# Side-chain preferences of a minibinder modelled against ribosomal silencing factor RsfS

The starting design was a 68-residue minibinder that laid two helices against its target, the ribosomal silencing factor RsfS from the Terrabacteria group. Nothing here rests on binding measurements: structures and outcomes alike were computed.

Target sequence: MTKALRAAAVAEDRRAEDVIILDLRDQTLVTDYFVICTGTSRVQIRAIIEAVAEALADHGPRGLREGDESAQWVLLDHGDVVVHVFGPEARAFYRLERLWAEATVVSR

Starting binder sequence: MTLEEPARSFLRFLAYLARKYKRLYGEIDERFIRYILFPIDDFLENAREYEEEQRRRHRREGGHHHHQ

Predicted complex (target, then binder):
């Protein structure tokens, strides 16, 4: 929980849009939380991911990155938290938050 | 946007899930396979919605009535 809240706050500080946290602990797939947000450009997507990775370094080593800014979807796997940064069209296309209907959106 | 890039990115995400699942649980099994069926169906629906929206935009931008 704490790591997910910090990732969300850092993303917001970098002006990420539509930042949400999904609680996946009752799901058995691969992680405890998703943090999902939107960056409006390739440069901003990179800036958000880099800021979150740096901020989460206090909670262990830097995480693994998948995807890239040219694809308009980058994720940072930090173990029990996975952070997703989408471009606006990709965010609207995937609506990733809908894929886990049993997940709880964490209030902030 | 075309559907090629979203499809490529989606497949990359499924591959990531498989790698992490295998790392956590030792192998790919029926539980994992069943779990990804929903994301696949959802992607197909999103693709249909995208194509329908493109057709709708063409009707509005063309400024003419379709009669066939």
């Amino acid at each position: 929980m704490t790591k997910a809240l910090r990732a969300a706050a850092v993303a917001e500080d970098r002006r990420a849009e539509d930042v949400i946290i999904l609680d996946l602990r009752d799901q058995t797939l691969v992680t405890d939380y998703f943090v999902i947000c939107t960056g409006t450009s390739r440069v901003q997507i990179r800036a958000i991911i880099e800021a979150v990775a740096e901020a989460l370094a206090d909670h262990g080593p830097r995480g693994l990155r998948e995807g890239d800014e040219s694809a308009q979807w980058v994720l940072l796997d930090h173990g029990d938290v996975v952070v997703h940064v989408f471009g606006p069209e990709a965010r609207a296309f995937y609506r990733l938050e809908r894929l886990w209907a049993e997940a709880t959106v964490v209030s902030r | 946007m075309t559907l090629e890039e979203p499809a490529r990115s989606f497949l990359r995400f499924l591959a990531y899930l498989a790698r992490k699942y295998k790392r956590l649980y030792g192998e790919i099994d029926e539980r994992f396979i069943r779990y990804i069926l929903f994301p696949i169906d959802d992607f197909l629906e999103n693709a249909r919605e995208y194509e329908e929206e493109q057709r709708r935009r063409h009707r509005r931008e063309g400024g003419h009535h379709h009669h066939q």

Helix 1 of the binder ran from the target's Phe93 and Tyr94, across strands bearing Trp73, Leu75 and Asp77, to a loop containing Leu29 and Val30. Helix 2 returned past that loop towards the target's Leu99, Arg98 and Phe93. All substitutions were in the binder, and each variant was built on and compared with the current lead, initially this design.

## 1. K20R+Y21F

The sequence containing K20R+Y21F was predicted to bind far more loosely than the current lead. In helix 1, Lys20 had formed a salt bridge with the target's Asp77 and hydrogen bonds to the backbone of Val30 and Gly79, while Tyr21 rested on Leu29 and Val30. The variant could not be placed reliably. Arginine's broad guanidinium group may have fitted poorly where a compact amine had sat, although loss of the tyrosine hydroxyl could also have contributed.

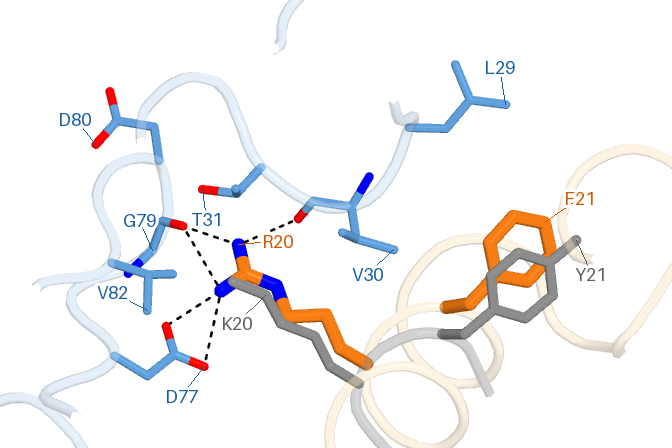
K20R+Y21F near target residues Leu29, Val30, Asp77 and Gly79, with old side chains in gray, new ones in orange and the target's residues in blue. Here and below, any dashes link polar atoms that lie close in one sampled model; the text counts only contacts that most of the models share.

## 2. S9A+D42N

With S9A+D42N, predicted binding held about steady. Position 9 in helix 1 only grazed the target's Trp73 and Tyr94, before and after. In helix 2, Asn42 lost the aspartate's salt bridge to the target's Arg98 but still lay against Leu99, suggesting that the charge was dispensable in this setting. Neither substitution was kept.

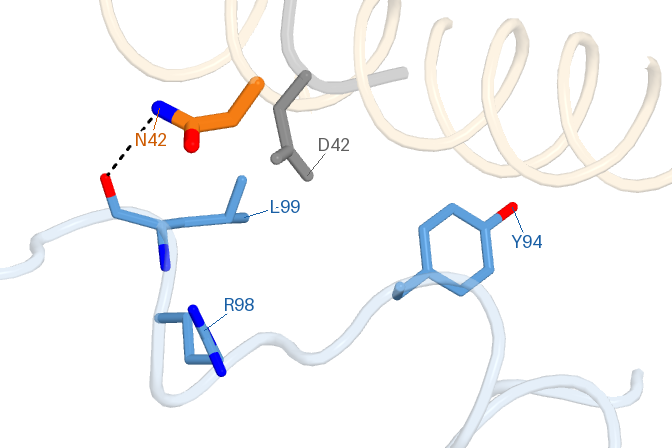
D42N beside the target's Tyr94, Arg98 and Leu99.

## 3. N46F

For N46F, the computed result was a large loss relative to the current lead. Asn46 in helix 2 had packed against the target's Phe93 and hydrogen-bonded to its backbone, whereas the variant had no dependable binding mode. A phenyl ring cannot supply that bond, and its bulk probably suited this close approach poorly.

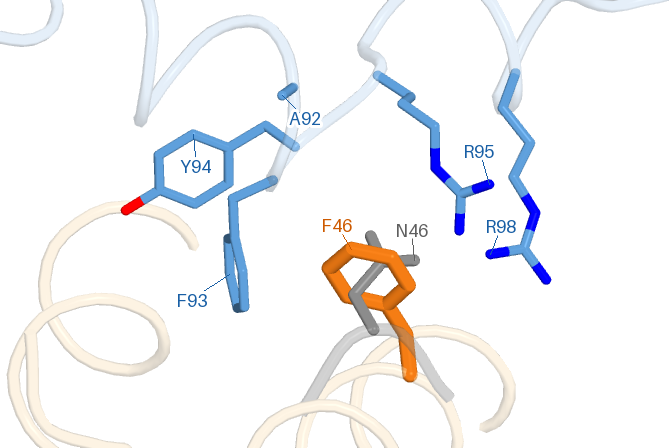
N46F with the target's Phe93, Tyr94, Arg95 and Arg98.

## 4. Y16Q+L17M

Modelling placed Y16Q+L17M far below the current lead. Tyr16 in helix 1 had lain across the target's Glu66, Leu75 and Asp77, hydrogen-bonding to Asp77, while Leu17 merely brushed Val30. The variant's position on the target was uncertain. Glutamine can form hydrogen bonds but lacks a flat aromatic face, a plausible cause of the loss, though the two substitutions were not separated.

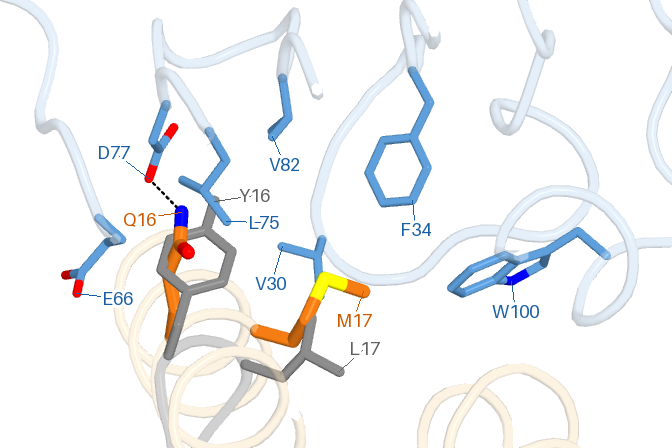
Y16Q+L17M near the target's Val30, Glu66, Leu75 and Asp77.

## 5. A7G+D42A+N46L

The A7G+D42A+N46L sequence was expected to bind much more loosely. Ala7 had made no persistent target contact, but glycine can destabilise a helix. The other substitutions removed the side-chain groups that bonded to the target's Arg98 and the Phe93 backbone. No trustworthy complex emerged. Given the tolerance of D42N, position 46 was the stronger suspect, although any of the three could have contributed.

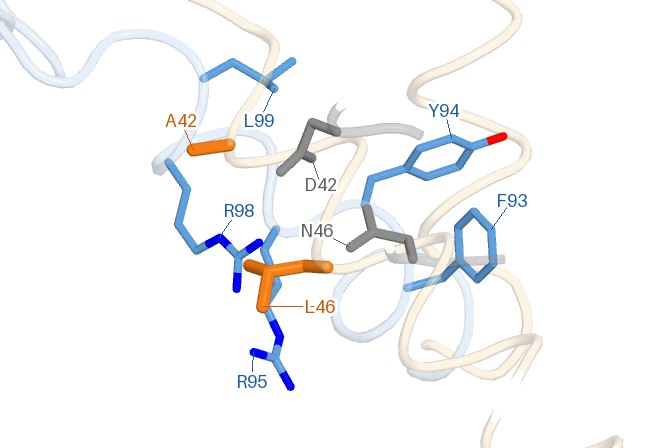
N46L and D42A, laid onto the earlier design's pose, beside the target's Phe93, Arg98 and Leu99.

## 6. F13Y+F38L

With F13Y+F38L, predicted binding improved, and the variant became the current lead. In helix 1, Phe13 had packed against the target's Trp73, Leu75, His84 and Leu96; Tyr13 retained Trp73 and Leu75. In helix 2, the smaller Leu38 scarcely reached the target's Leu99, on which Phe38 had rested. These reduced contacts did not explain the gain, and neither substitution could be credited alone.

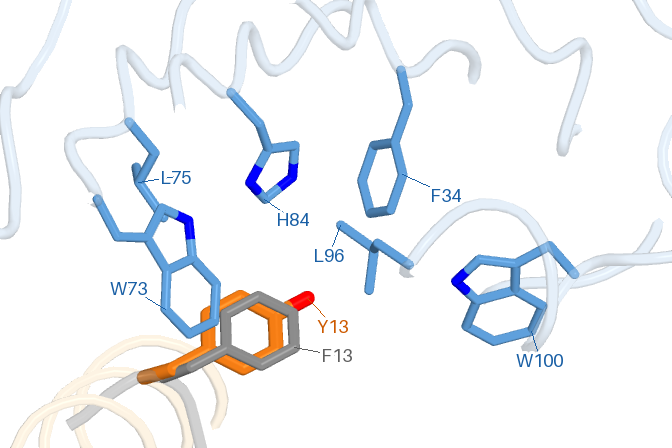
F13Y among the target's Trp73, Leu75, His84 and Leu96.

## 7. Y16K+E45A+N46A

The predicted result for Y16K+E45A+N46A was a severe loss, with no reliable placement on the target. Lysine might have complemented the target's acidic Glu66 and Asp77, but lacked the ring of Tyr16. Glu45 in helix 2 had only skimmed Arg98. Asn46, however, hydrogen-bonded in the current lead to the target's Arg95, Arg98 and the backbone of Phe93 and Tyr94, which an alanine side chain could not do. Positions 16 and 46 were therefore both plausible causes.

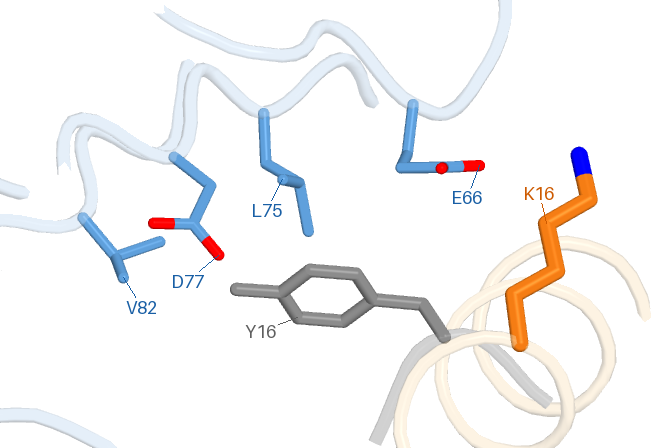
Y16K, laid onto the earlier design's pose, with the target's Glu66, Leu75, Asp77 and Val82.

## 8. L17G+R31N

L17G+R31N ranked far below the current lead in predicted binding. Leu17 and, in helix 2, Arg31 had made only glancing contact with the target's Val30 and Leu29, respectively, and the variant's pose was unresolved. Such marginal contacts hardly accounted for the loss. Glycine may instead have weakened helix 1 or the binder's internal packing.

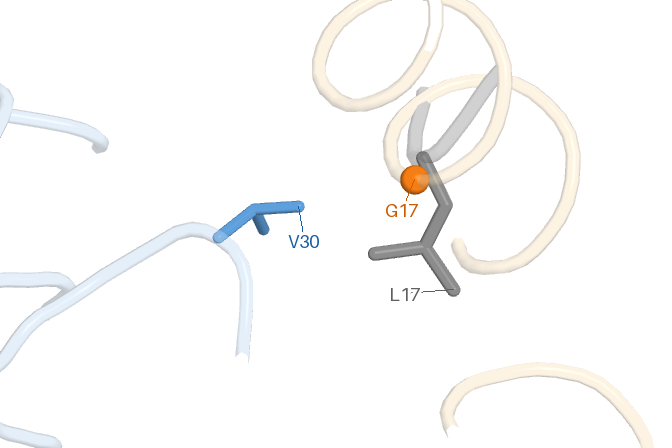
L17G next to the target's Val30.

## 9. N46E

The sequence containing N46E was predicted to bind far more weakly, and no convincing pose was found. A negative charge might seem suited to the target's nearby Arg95 and Arg98. Glutamate, however, is longer than asparagine and normally cannot donate a hydrogen bond to a backbone carbonyl. Polarity alone thus appeared insufficient beside the target's Phe93 and Tyr94.

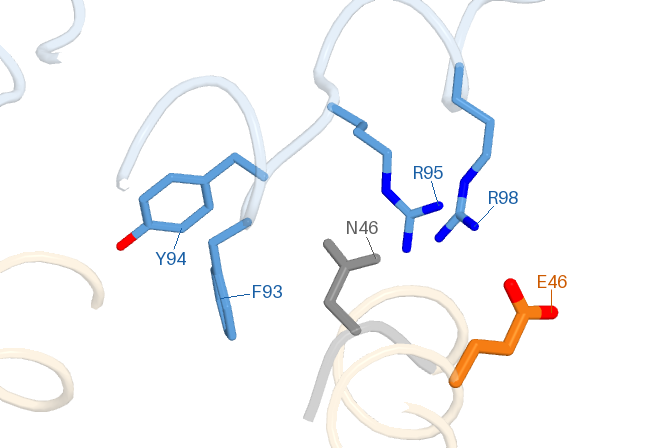
N46E, laid onto the earlier design's pose, near the target's Phe93, Tyr94, Arg95 and Arg98.

## 10. P6Y

With P6Y, modelled binding improved, and the substitution was carried forward. Early in helix 1, Pro6 had packed on the target's Phe93 and made a backbone hydrogen bond with Tyr94. Tyr6 preserved both and added packing against Ala90 and Tyr94, so its ring probably covered this hydrophobic patch more fully. The binder's Met1 also gained contact with Ala71 and Gln72 and a backbone hydrogen bond to Glu89, while its Glu5 left Ala71.

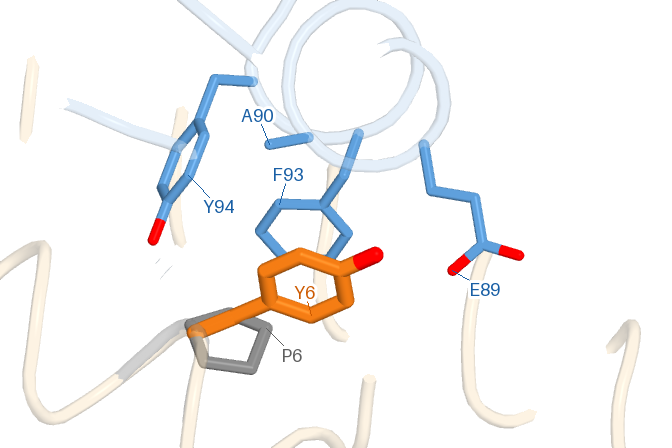
P6Y with the target's Glu89, Ala90, Phe93 and Tyr94.

## 11. Y50W

For Y50W, the prediction was approximate parity with the current lead. Both rings at this helix 2 position rested on the target's Phe93. The larger indole found no additional partner, consistent with either aromatic serving adequately, and Tyr50 was retained.

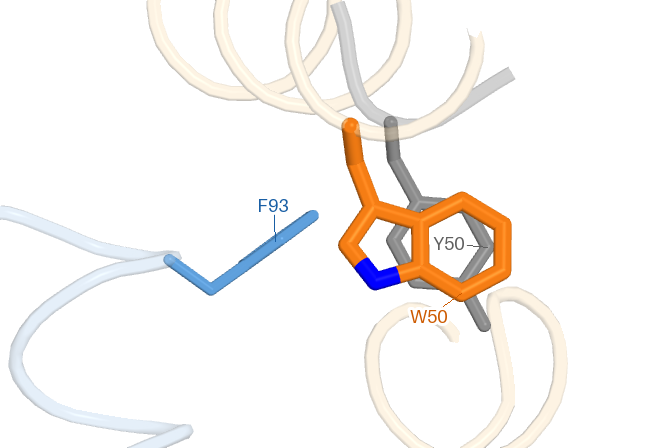
Y50W beside the target's Phe93.

## 12. R12Q+L38F+P39I

Computation placed R12Q+L38F+P39I above the current lead, which it replaced. The restored Phe38 packed against the target's Leu99 and Trp100, where leucine had made little contact. Ile39 kept proline's contact with Leu99 and may have made helix 2 more regular. In helix 1, Gln12 gave up the arginine's salt bridge to the target's Asp68 and had no lasting partner; the binder's Tyr25 also stopped packing on Leu29. Better hydrophobic packing plausibly outweighed these losses, but no substitution was isolated.

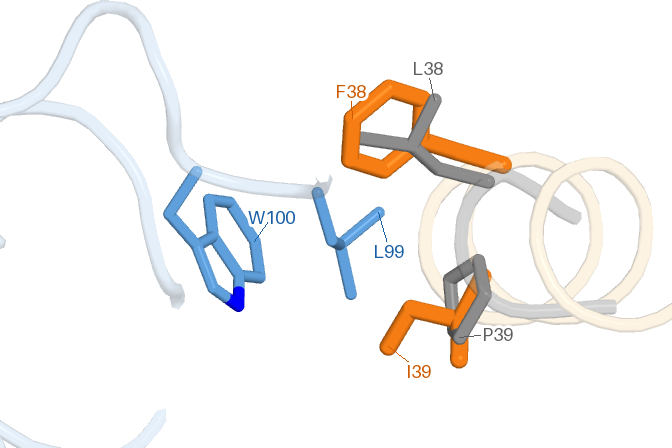
L38F and P39I with the target's Leu99 and Trp100.

## 13. Y16W+L17S

The Y16W+L17S sequence was predicted to bind more loosely. Trp16 preserved the tyrosine's contacts, including the hydrogen bond to the target's Asp77, and additionally reached Val30 and Val82. Ser17, like leucine, only brushed Val30. The contacts therefore did not explain the decline. Every variant that replaced Leu17 had fared worse, hinting at a structural role, though each also carried another substitution.

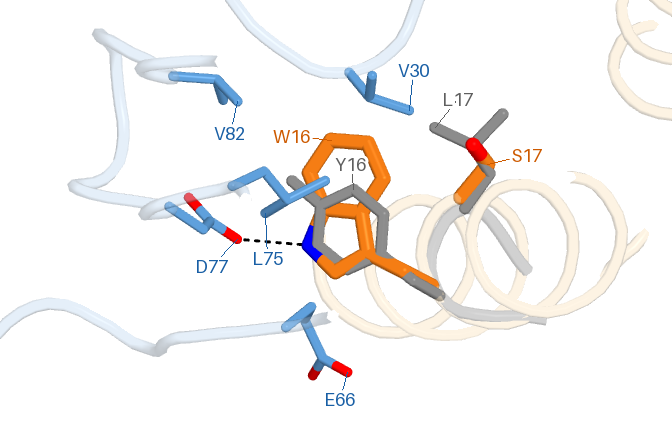
Y16W+L17S near the target's Val30, Glu66, Leu75, Asp77 and Val82.

## 14. N46Y

With N46Y, predicted binding worsened sharply. Tyr46 packed on the target's Phe93, Tyr94 and Arg95 and kept a hydrogen bond to the Tyr94 backbone, but lost those to the Phe93 backbone and Arg98. The binder's Asp42 and Glu49 also lost their salt bridges to Arg98, while its Phe10 gained contact with Tyr94. The ring apparently disrupted a polar network that the small amide had supported.

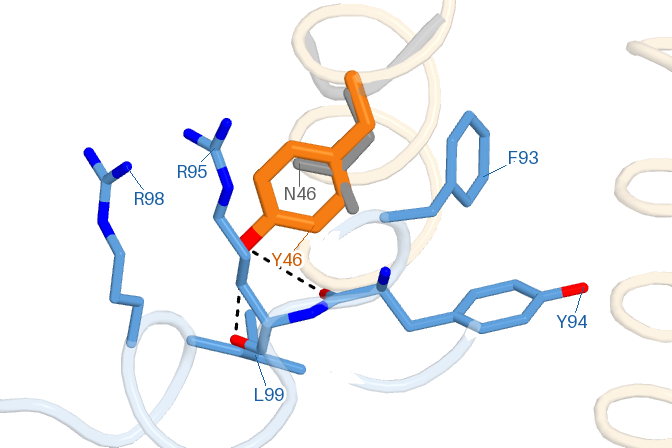
N46Y among the target's Phe93, Tyr94, Arg95 and Arg98.

## 15. Y50I

For Y50I, the computed result was a loss relative to the current lead. Ile50 still touched the target's Phe93, so the partner was unchanged. Since tryptophan had been tolerated, a flat ring probably met Phe93 better than a branched aliphatic chain did.

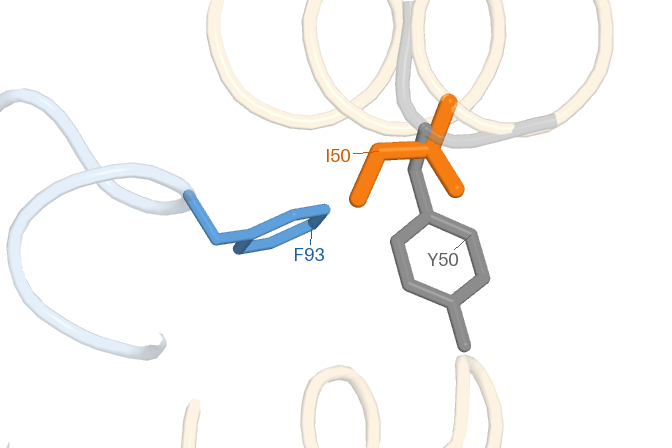
Y50I beside the target's Phe93.

## 16. F43L

F43L fell below the current lead in predicted binding. Phe43 in helix 2 had packed against the target's Phe93 and Tyr94, whereas Leu43 reached only Phe93. The binder's Phe10 gained contact with Tyr94, but this apparently did not compensate for the missing ring.

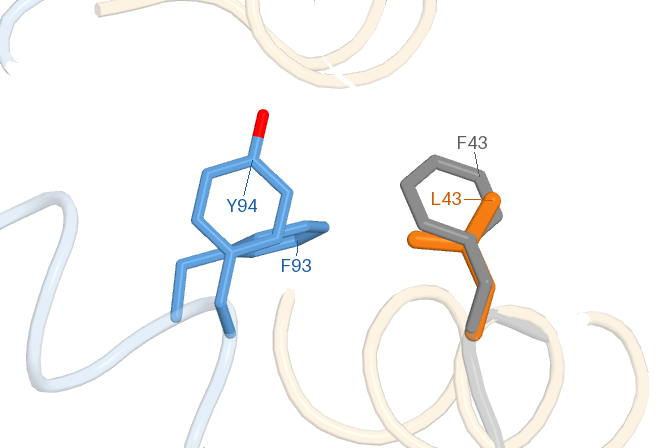
F43L with the target's Phe93 and Tyr94.

## The resulting design and the target's preferences

The best design was variant 12, which differed from the start by P6Y+R12Q+F13Y+P39I, position 38 having returned to phenylalanine. Its interface was modelled with confidence, and its predicted binding was far better than that of the starting design.

Final binder sequence: MTLEEYARSFLQYLAYLARKYKRLYGEIDERFIRYILFIIDDFLENAREYEEEQRRRHRREGGHHHHQ

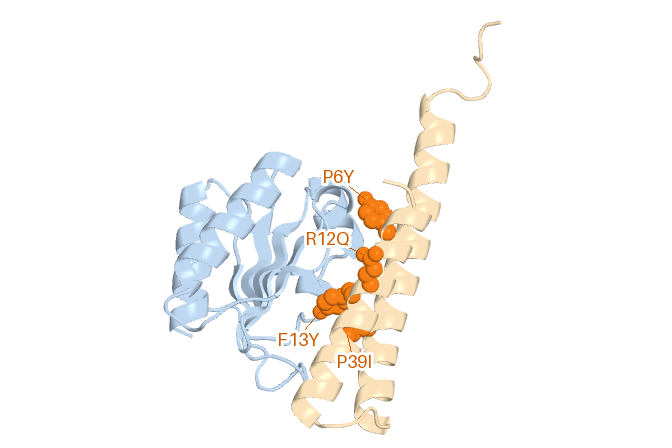
The whole final complex, with the target in pale blue, the binder in pale orange and side chains differing from the start as orange spheres.

The predictions favored aromatic side chains around the target's Phe93 and Tyr94: tyrosine at binder position 6, phenylalanine at 43, and tyrosine or tryptophan at 50. Beside them, position 46 called for the small, neutral amide of asparagine, which bonded to the target's backbone and Arg98.

On evidence from combined substitutions, they also favored binder Tyr13 over the target's Trp73 and Leu75, Tyr16 and Lys20 at Asp77, Tyr21 on the Leu29–Val30 loop, and hydrophobic Phe38 and Ile39 against Leu99. The salt bridges from binder positions 12 and 42 appeared dispensable. The changes to avoid were aliphatic replacements at 43 or 50, bulky or acidic residues at 46 and, less certainly, replacement of Leu17 despite its slight contact with the target.